Biochemist: This site on the antitoxin Xre/MbcA/ParS-like toxin-binding domain-containing protein from Pseudomonadota is mostly helical, with leucines and aromatic rings lying among charged side chains. How does a nanobody cover the greasy parts without stranding those charges away from water?

The target sequence is: MTHAQLAQSKVVSGFVDSLQEPRTPYISPKRLSQALGVKVANLAQLTGVHRNTLRNPSSERLQGRMREMVKVISAATELTGDVDKAIYWYRNEPIADYGHRTAAELVAGGQVEAVLAFIRDLENGARG

The starting nanobody is: QLQLVESGGGLVQPGGSLRLSCEASGFTVSTSIMGWYRQAPGKQRELVAFIINDGSTGYADSVKGRFTISRDNAKNTVYLQMNSLRPEDTAIYYCAKSLNVLLVRYASGFKYWGKGTPVTVSS

In silico complex, binder last:
């Protein structure tokens, strides 16, 4: 692991830690929505769950979807070195290979592994 | 077709300031991901600063608080204001355009480069 990779790993672990409530394995929907710059009510769209699912923050359906979002954002952060730039990409940058949809749209539609593969391909090309 | 022209480099004493300019042609700076890199003799190119299309910026730790990247959309130009210059800032400074915000911290993520403008900070 290079010095740059170690520094980016610390940024990623800090991000992940900031999203969890103390003494629980659960991601906080409030903290995740704050990190994304959206209201909690809008998290249904980003996670691809029904709005009623947000009523139970610890539900496995919601938690599983939020973990997928965090996994993608974390993988992107390893490249950018900056969580905010990774979130900008996640929400805003069209991916040509996937019909110019954003990573957020693909994840909401259940295509998490496609997005992770895309990030891995970019990382392999960049790091050589 | 796509061109980046750096200017504003020169010789300066430690503690001094310089403002580098990068005039772009063939594309629009305001909708682009732009960066400044530098290369000292015998070293690899290293990131200095970048600006992405929403105007947010990033900096190498070695220059934070001393350097500021900015742009003037009317002039299609990116700037690097360098304050409190040190001898270790001596390098050729390159302006570059990135292909993808995920790759902004990697020189391999920049396809278009200028020829560079030399900066010498001598004690």
């Amino acid at each position: 692991m290079t010095h740059a990779q170690l520094a980016q790993s610390k940024v990623v672990s800090g991000f992940v830690d900031s999203l969890q409530e103390p003494r629980t394995p659960y991601i906080s929907p409030k903290r995740l929505s704050q990190a994304l710059g959206v209201k909690v009510a809008n998290l249904a769209q980003l996670t691809g769950v029904h709005r009623n699912t947000l009523r139970n923050p610890s539900s496995e359906r919601l938690q599983g979807r939020m973990r997928e979002m965090v996994k993608v954002i974390s993988a992107a952060t390893e490249l950018t070195g900056d969580v905010d730039k990774a979130i900008y990409w996640y929400r805003n940058e069209p991916i040509a290979d996937y019909g110019h949809r954003t990573a957020a749209e693909l994840v909401a539609g259940g295509q998490v592994e496609a997005v992770l593969a895309f990030i891995r391909d970019l990382e392999n090309g960049a790091r050589g | 077709q796509l061109q980046l022209v750096e200017s504003g480099g020169g010789l300066v004493q430690p503690g001094g300031s310089l403002r580098l300019s990068c005039e772009a042609s063939g594309f629009t700076v305001s909708t682009s991901i732009m960066g400044w890199y530098r290369q000292a003799p015998g070293k690899q190119r290293e990131l200095v600063a970048f600006i992405i299309n929403d105007g947010s910026t990033g900096y190498a730790d070695s220059v934070k608080g001393r350097f500021t990247i900015s742009r003037d959309n009317a002039k299609n130009t990116v700037y690097l204001q360098m304050n409190s210059l040190r001898p270790e800032d001596t390098a050729i400074y390159y302006c570059a355009k990135s292909l993808n915000v995920l790759l902004v911290r990697y020189a391999s993520g920049f396809k278009y480069w200028g020829k560079g403008t030399p900066v010498t900070v001598s004690s």

Structural biologist: We can compare mutants, each against the best design so far, which I call the baseline. All the structures and binding outcomes here are computed predictions, and none is an experimental measurement. Numbering is sequential along each chain and follows no antibody scheme. The starting nanobody has no reliable placement on the target, so we begin without contacts to reason from.

Biochemist: What does Leu102→Val/Arg105→Asn do in the nanobody's CDR3 loop?

Structural biologist: It is predicted to weaken binding. Valine shortens a hydrophobic side chain, and asparagine replaces a long cation with a short neutral amide. Neither design settles into a trustworthy pose, so contacts cannot explain the loss.

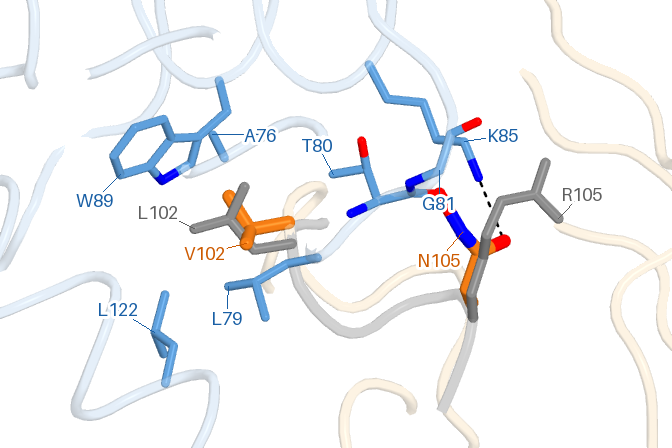
Leu102→Val/Arg105→Asn, with old side chains in gray, new ones in orange and target residues, including Leu79, Thr80, Trp89 and Leu122, in blue. These views use one predicted model apiece and draw its polar contacts as dashes; only those that persist from model to model count as bonds in the text.

Biochemist: And Arg105→Glu/Tyr106→Pro, in the same loop?

Structural biologist: Predicted binding weakens again. This mutant reverses a charge and trades an aromatic ring for a residue that restricts the backbone. Either could matter, but its position on the target is uncertain too.

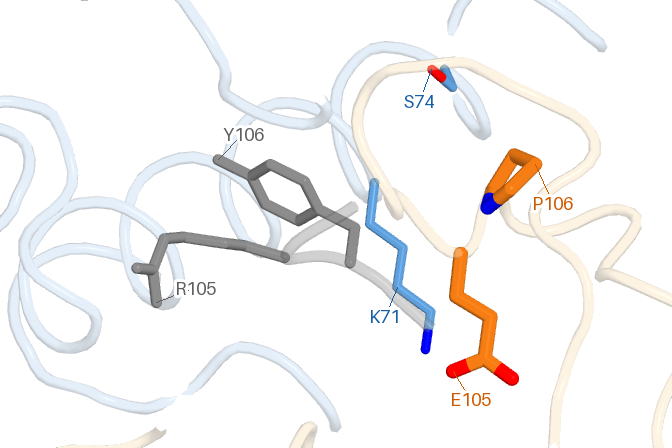
Arg105→Glu/Tyr106→Pro near target Lys71 and Ser74, with the old binder laid onto the new pose.

Biochemist: What about Tyr106→Leu alone?

Structural biologist: That is also expected to weaken binding, so the starting design remains the baseline. Leucine is hydrophobic but lacks the ring and hydroxyl, which suggests that one or both are useful. There is still no dependable interface to check that against.

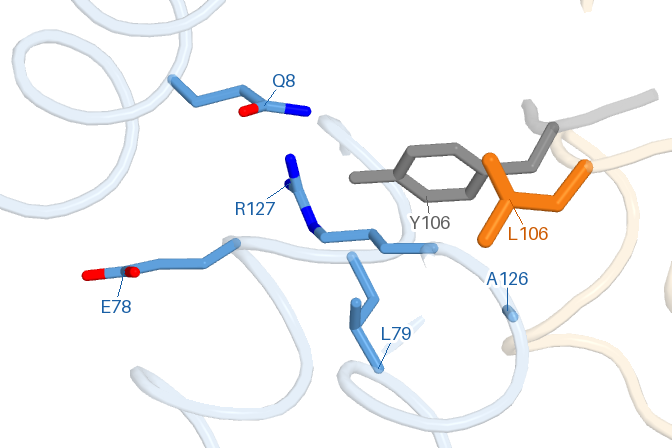
Tyr106→Leu with target Gln8, Glu78, Leu79, Ala126 and Arg127.

Biochemist: Over in CDR2, how does Asn53→Pro fare?

Structural biologist: It is predicted to strengthen binding greatly, and this mutant becomes the baseline. The nanobody now takes a well-defined position, with its Pro53 against target Tyr88. Proline offers a compact nonpolar ring that suits an aromatic neighbour, and it limits backbone motion. My inference is that it both supplies a contact and holds CDR2 in a suitable shape.

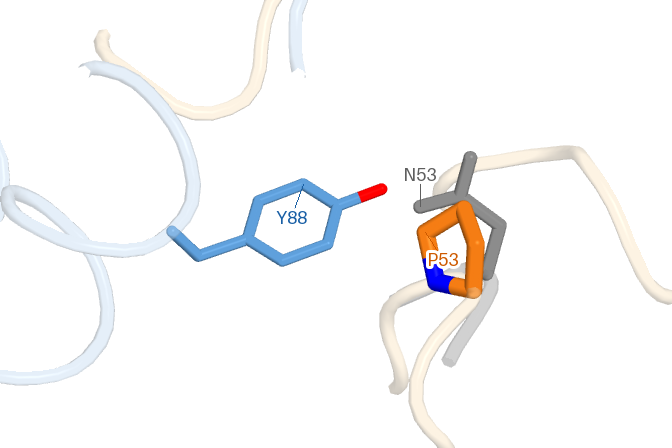
Asn53→Pro beside target Tyr88.

Biochemist: With that carried forward, what happens with Pro53→Phe/Ser56→Trp?

Structural biologist: Modelled binding weakens sharply. In the baseline, the binder's Pro53 meets target Tyr88, while its Ser56 just grazes target Lys85. With large aromatics at both positions, the pose is no longer reliable. Losing the proline's constraint and crowding the loop are both plausible causes, and this pair cannot separate them.

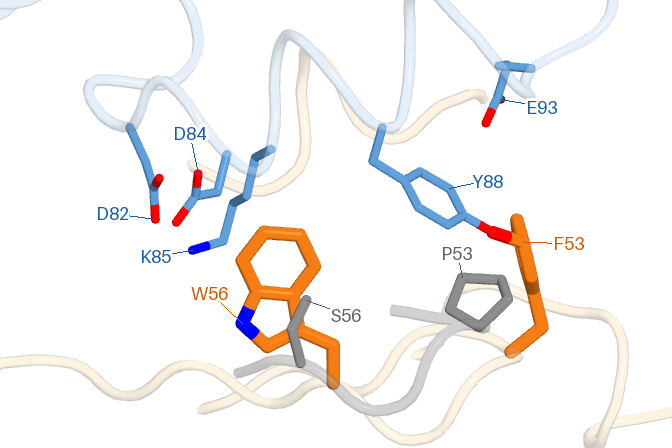
Pro53→Phe/Ser56→Trp with target Asp82, Asp84, Lys85, Tyr88 and Glu93.

Biochemist: How about Asp54→Lys/Ser108→Met, which spans CDR2 and CDR3?

Structural biologist: The prediction is much weaker binding. Before the change, binder Asp54 rests against target Tyr88, and binder Ser108 brushes target Gly125 and Ala126. Afterwards, the nanobody cannot be placed with confidence. Reversing a charge beside the tyrosine could be costly, as could lengthening a side chain at the rim, but I cannot blame either alone.

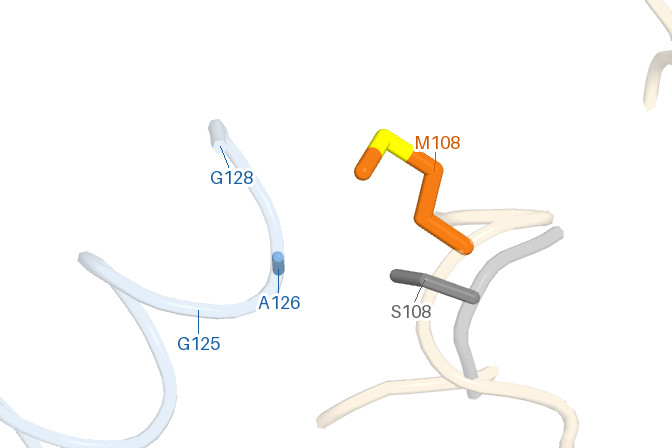
Ser108→Met with target Gly125, Ala126 and Gly128.

Biochemist: What comes of Pro53→Val/Thr57→Tyr?

Structural biologist: This pair is predicted to weaken binding severely. The baseline has its Pro53 on target Tyr88 and a backbone hydrogen bond from its Thr57 to target Lys85, whereas the mutant has no clear docking position. Valine is small and nonpolar but does not tie the backbone as proline does. Tyrosine could in principle keep a backbone bond, so I suspect an altered loop shape, from either mutation.

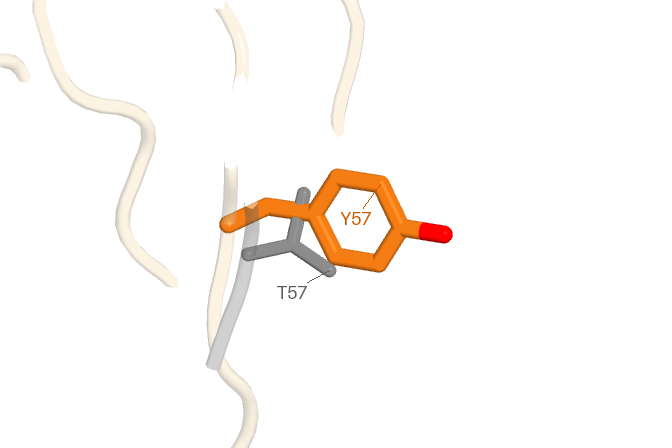
Thr57→Tyr, with no target residue close enough to be drawn.

Biochemist: Back in CDR3, what is the effect of Arg105→Met/Tyr106→Trp?

Structural biologist: Binding is expected to be far weaker. The baseline's Arg105 hydrogen-bonds to target Gln8 and to the backbone of target Leu79 and Thr80, and also leans on that threonine. Its Tyr106 lies against target Leu79 and Ala126. Methionine cannot donate those hydrogen bonds, and tryptophan needs more room than tyrosine. Both might contribute, although the mutant's pose is too uncertain to show it.

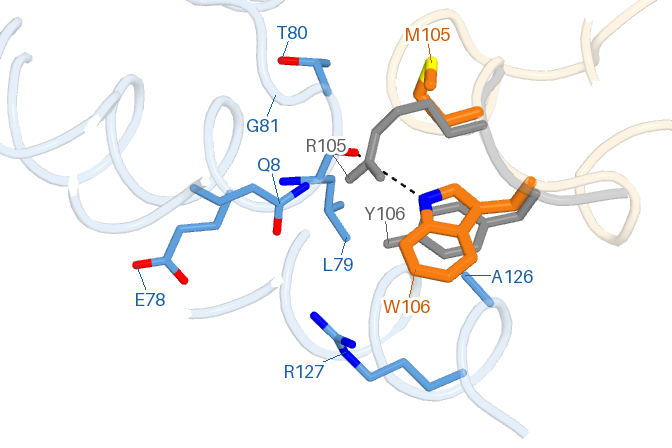
Arg105→Met/Tyr106→Trp with target residues including Gln8, Leu79, Thr80, Ala126 and Arg127.

Biochemist: And Ile52→Met/Arg105→Trp?

Structural biologist: Here too, predicted binding falls steeply. The binder's Ile52, in CDR2, sits against target Lys85 and Tyr88 in the baseline, and methionine replaces its branched shape with a flexible chain. Tryptophan, meanwhile, is unlikely to reproduce the hydrogen bonds of the binder's Arg105. No convincing pose remains, and the cost of each mutation is unresolved.

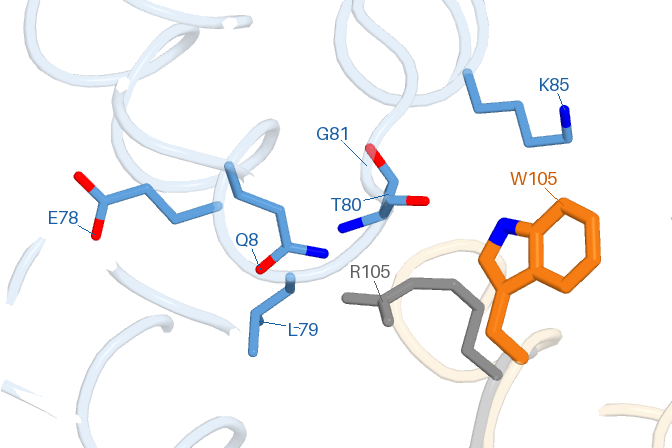
Arg105→Trp with target Gln8, Glu78, Leu79, Thr80, Gly81 and Lys85.

Biochemist: What does Ile52→Tyr do by itself?

Structural biologist: It greatly weakens the computed binding. Isoleucine's fit against target Lys85 and Tyr88 gives way to an ill-defined complex, and this time a single mutation is responsible. A lysine has a hydrocarbon stem beneath its charge, and together with a tyrosine ring it can cradle an aliphatic side chain. A larger ring with a polar tip probably does not fit there.

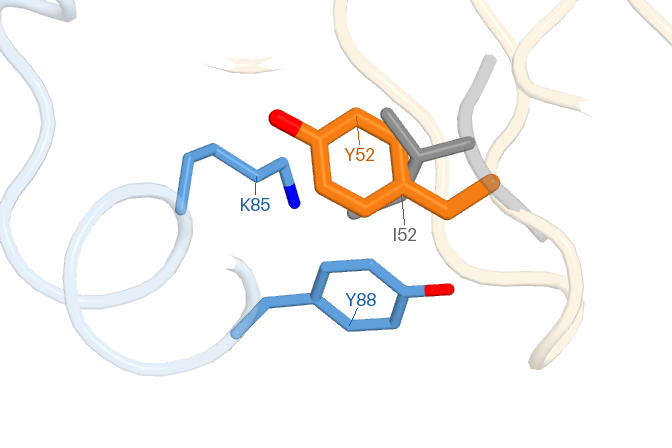
Ile52→Tyr beside target Lys85 and Tyr88.

Biochemist: And Ser56→Tyr on its own?

Structural biologist: A large weakening of binding is predicted. The binder's Ser56 makes only glancing contact with target Lys85, yet with tyrosine there the nanobody loses its defined placement. I infer that either the available space or the loop's conformation calls for a small residue. A light contact does not guarantee room to grow.

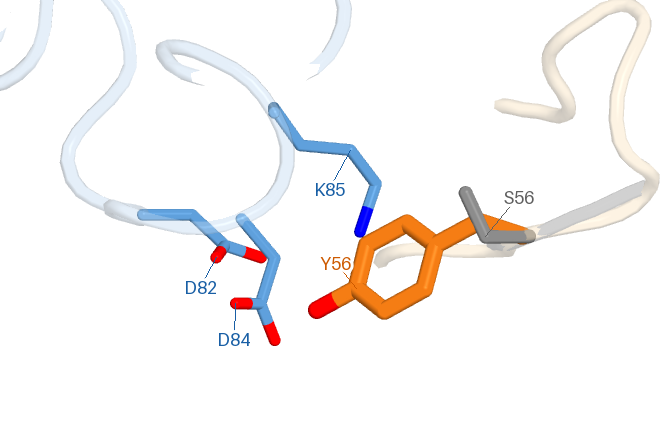
Ser56→Tyr with target Asp82, Asp84 and Lys85, the mutant laid onto the earlier design's pose.

Biochemist: How does Ile52→Leu compare with the baseline?

Structural biologist: It is predicted to weaken binding, though less drastically than tyrosine at that position. Leucine still contacts target Lys85 and Tyr88, but the neighbouring binder Pro53 loses its packing on Tyr88. Since leucine and isoleucine are isomers, this points to shape: moving the branch seems to alter how the loop sits. The baseline keeps isoleucine.

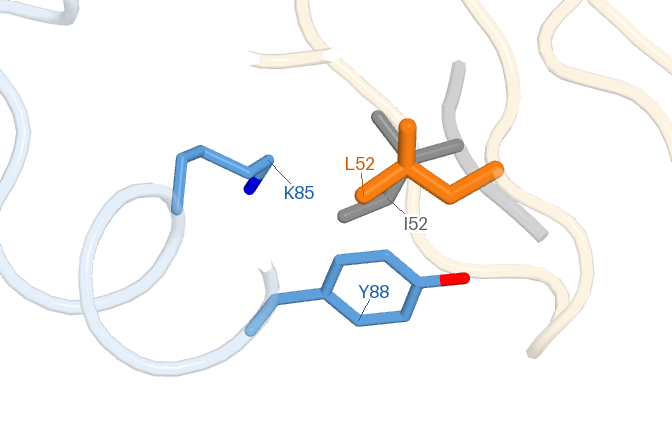
Ile52→Leu beside target Lys85 and Tyr88.

Biochemist: What about Asn100→Arg, in CDR3?

Structural biologist: That strengthens predicted binding, and it joins Pro53 in the baseline. The asparagine only skims target Trp89, Glu93, Phe118 and Leu122, whereas arginine settles against Phe118 and Leu122. Next door, binder Val101 gains packing against target Lys85 and Tyr88. No salt bridge appears for the arginine, so the benefit probably comes from its long side chain reaching the hydrophobic surface, along with better seating of the loop.

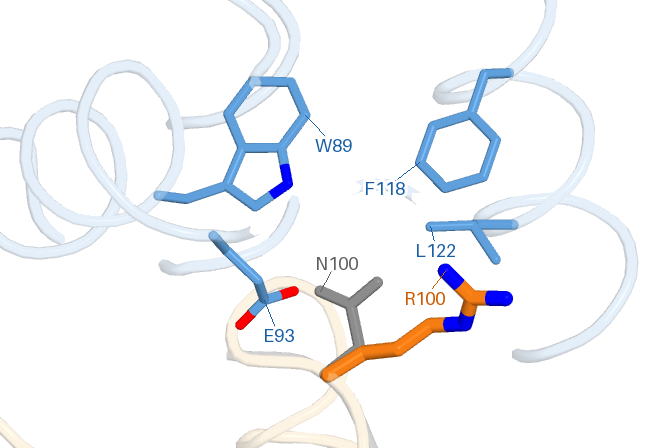
Asn100→Arg with target Trp89, Glu93, Phe118 and Leu122.

Biochemist: On that baseline, what follows from Leu99→Glu/Phe110→Tyr?

Structural biologist: Binding is predicted to strengthen, and both CDR3 mutations are carried forward. The contacts do not explain why. Binder residue 99 hardly reaches target Glu93 as either leucine or glutamate, and binder residue 110 has no consistent target contact with either ring. Both changes add polarity and might help the loop indirectly, but that is conjecture, and neither can take the credit alone.

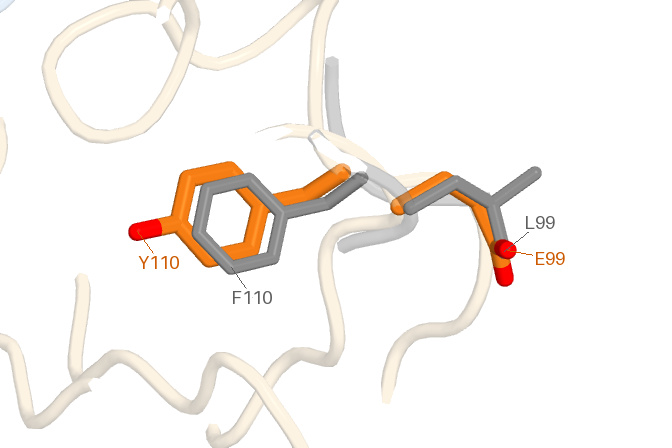
Leu99→Glu/Phe110→Tyr, with no target residue near enough to be drawn.

Biochemist: With CDR3 changed in these ways, what does Ser56→Tyr do now?

Structural biologist: Once more it is expected to weaken binding greatly, so serine stays. In this baseline, binder Ser56 lies snugly against target Lys85, and replacing it again leaves no credible pose. The same outcome in both backgrounds suggests a problem local to CDR2 that the CDR3 changes cannot offset.

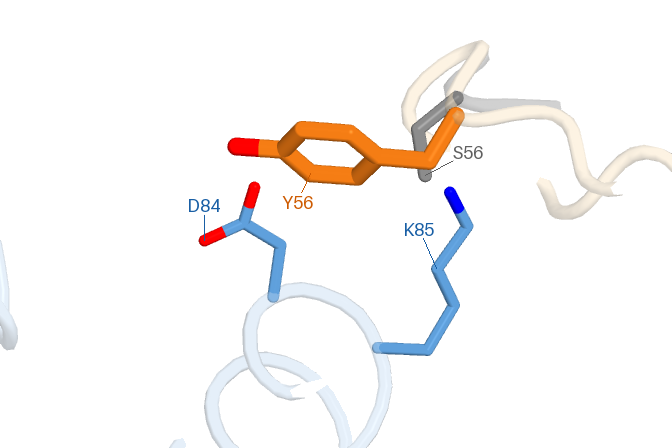
Ser56→Tyr with target Asp84 and Lys85.

Biochemist: Which design comes out best overall?

Structural biologist: The one carrying Asn53→Pro/Leu99→Glu/Asn100→Arg/Phe110→Tyr. It is predicted to bind far more strongly than the starting nanobody, and its interface is modelled with confidence.

Its sequence is: QLQLVESGGGLVQPGGSLRLSCEASGFTVSTSIMGWYRQAPGKQRELVAFIIPDGSTGYADSVKGRFTISRDNAKNTVYLQMNSLRPEDTAIYYCAKSERVLLVRYASGYKYWGKGTPVTVSS

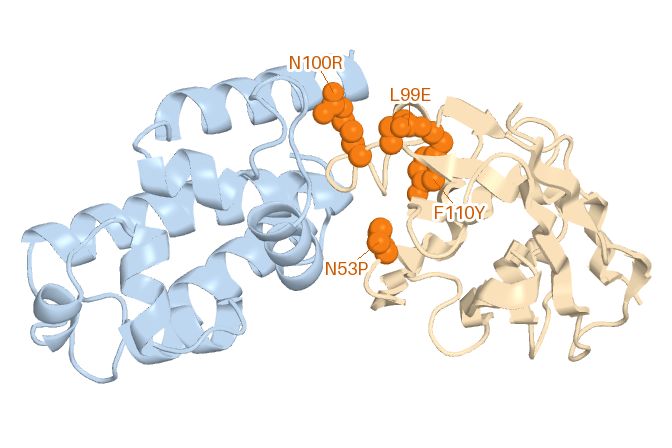
The whole final complex, with the target in pale blue, the binder in pale orange and the side chains that differ from the start as orange spheres.

Biochemist: So what does this target want from a binder?

Structural biologist: The predictions favor a compact CDR2 fitted around target Lys85 and Tyr88. The binder's Phe50, Ile52 and Ser56 lie against the lysine, and its Thr57 adds a backbone hydrogen bond there, while its Ile52, Pro53 and Asp54 meet the tyrosine. The clearest preferences in this loop are for β-branched isoleucine at 52, rigid proline at 53 and small serine over tyrosine at 56.

In CDR3, they favor hydrophobic coverage with polar partners alongside. Binder Arg100 supplies the length to reach target Phe118 and Leu122. Binder Val101 contacts target Lys85, Tyr88, Trp89 and Glu93, with a backbone hydrogen bond to that glutamate. Binder Leu102 covers target Ala76, Leu79, Trp89 and Leu122, the last of which also meets binder Leu103. These aliphatic roles rest on the modelled contacts, since no mutant isolates them.

Binder position 105 appears to suit a long, positively charged hydrogen-bond donor: in the best design, its arginine bonds to the backbone of target Thr80 and forms a salt bridge with target Asp82. Binder Tyr106 combines both kinds of chemistry, resting on target Leu79 and Ala126 while hydrogen-bonding to target Arg127. The binder's Glu99 and Tyr110 are favored as a pair, without an evident role at the interface.

As for what to avoid, the predictions argue against tyrosine at binder positions 52 and 56, and against leucine at 52 or 106. Every mutant that replaces the binder's Pro53 or Arg105 is also predicted to bind more weakly, though always alongside another mutation, so keeping both is the cautious choice.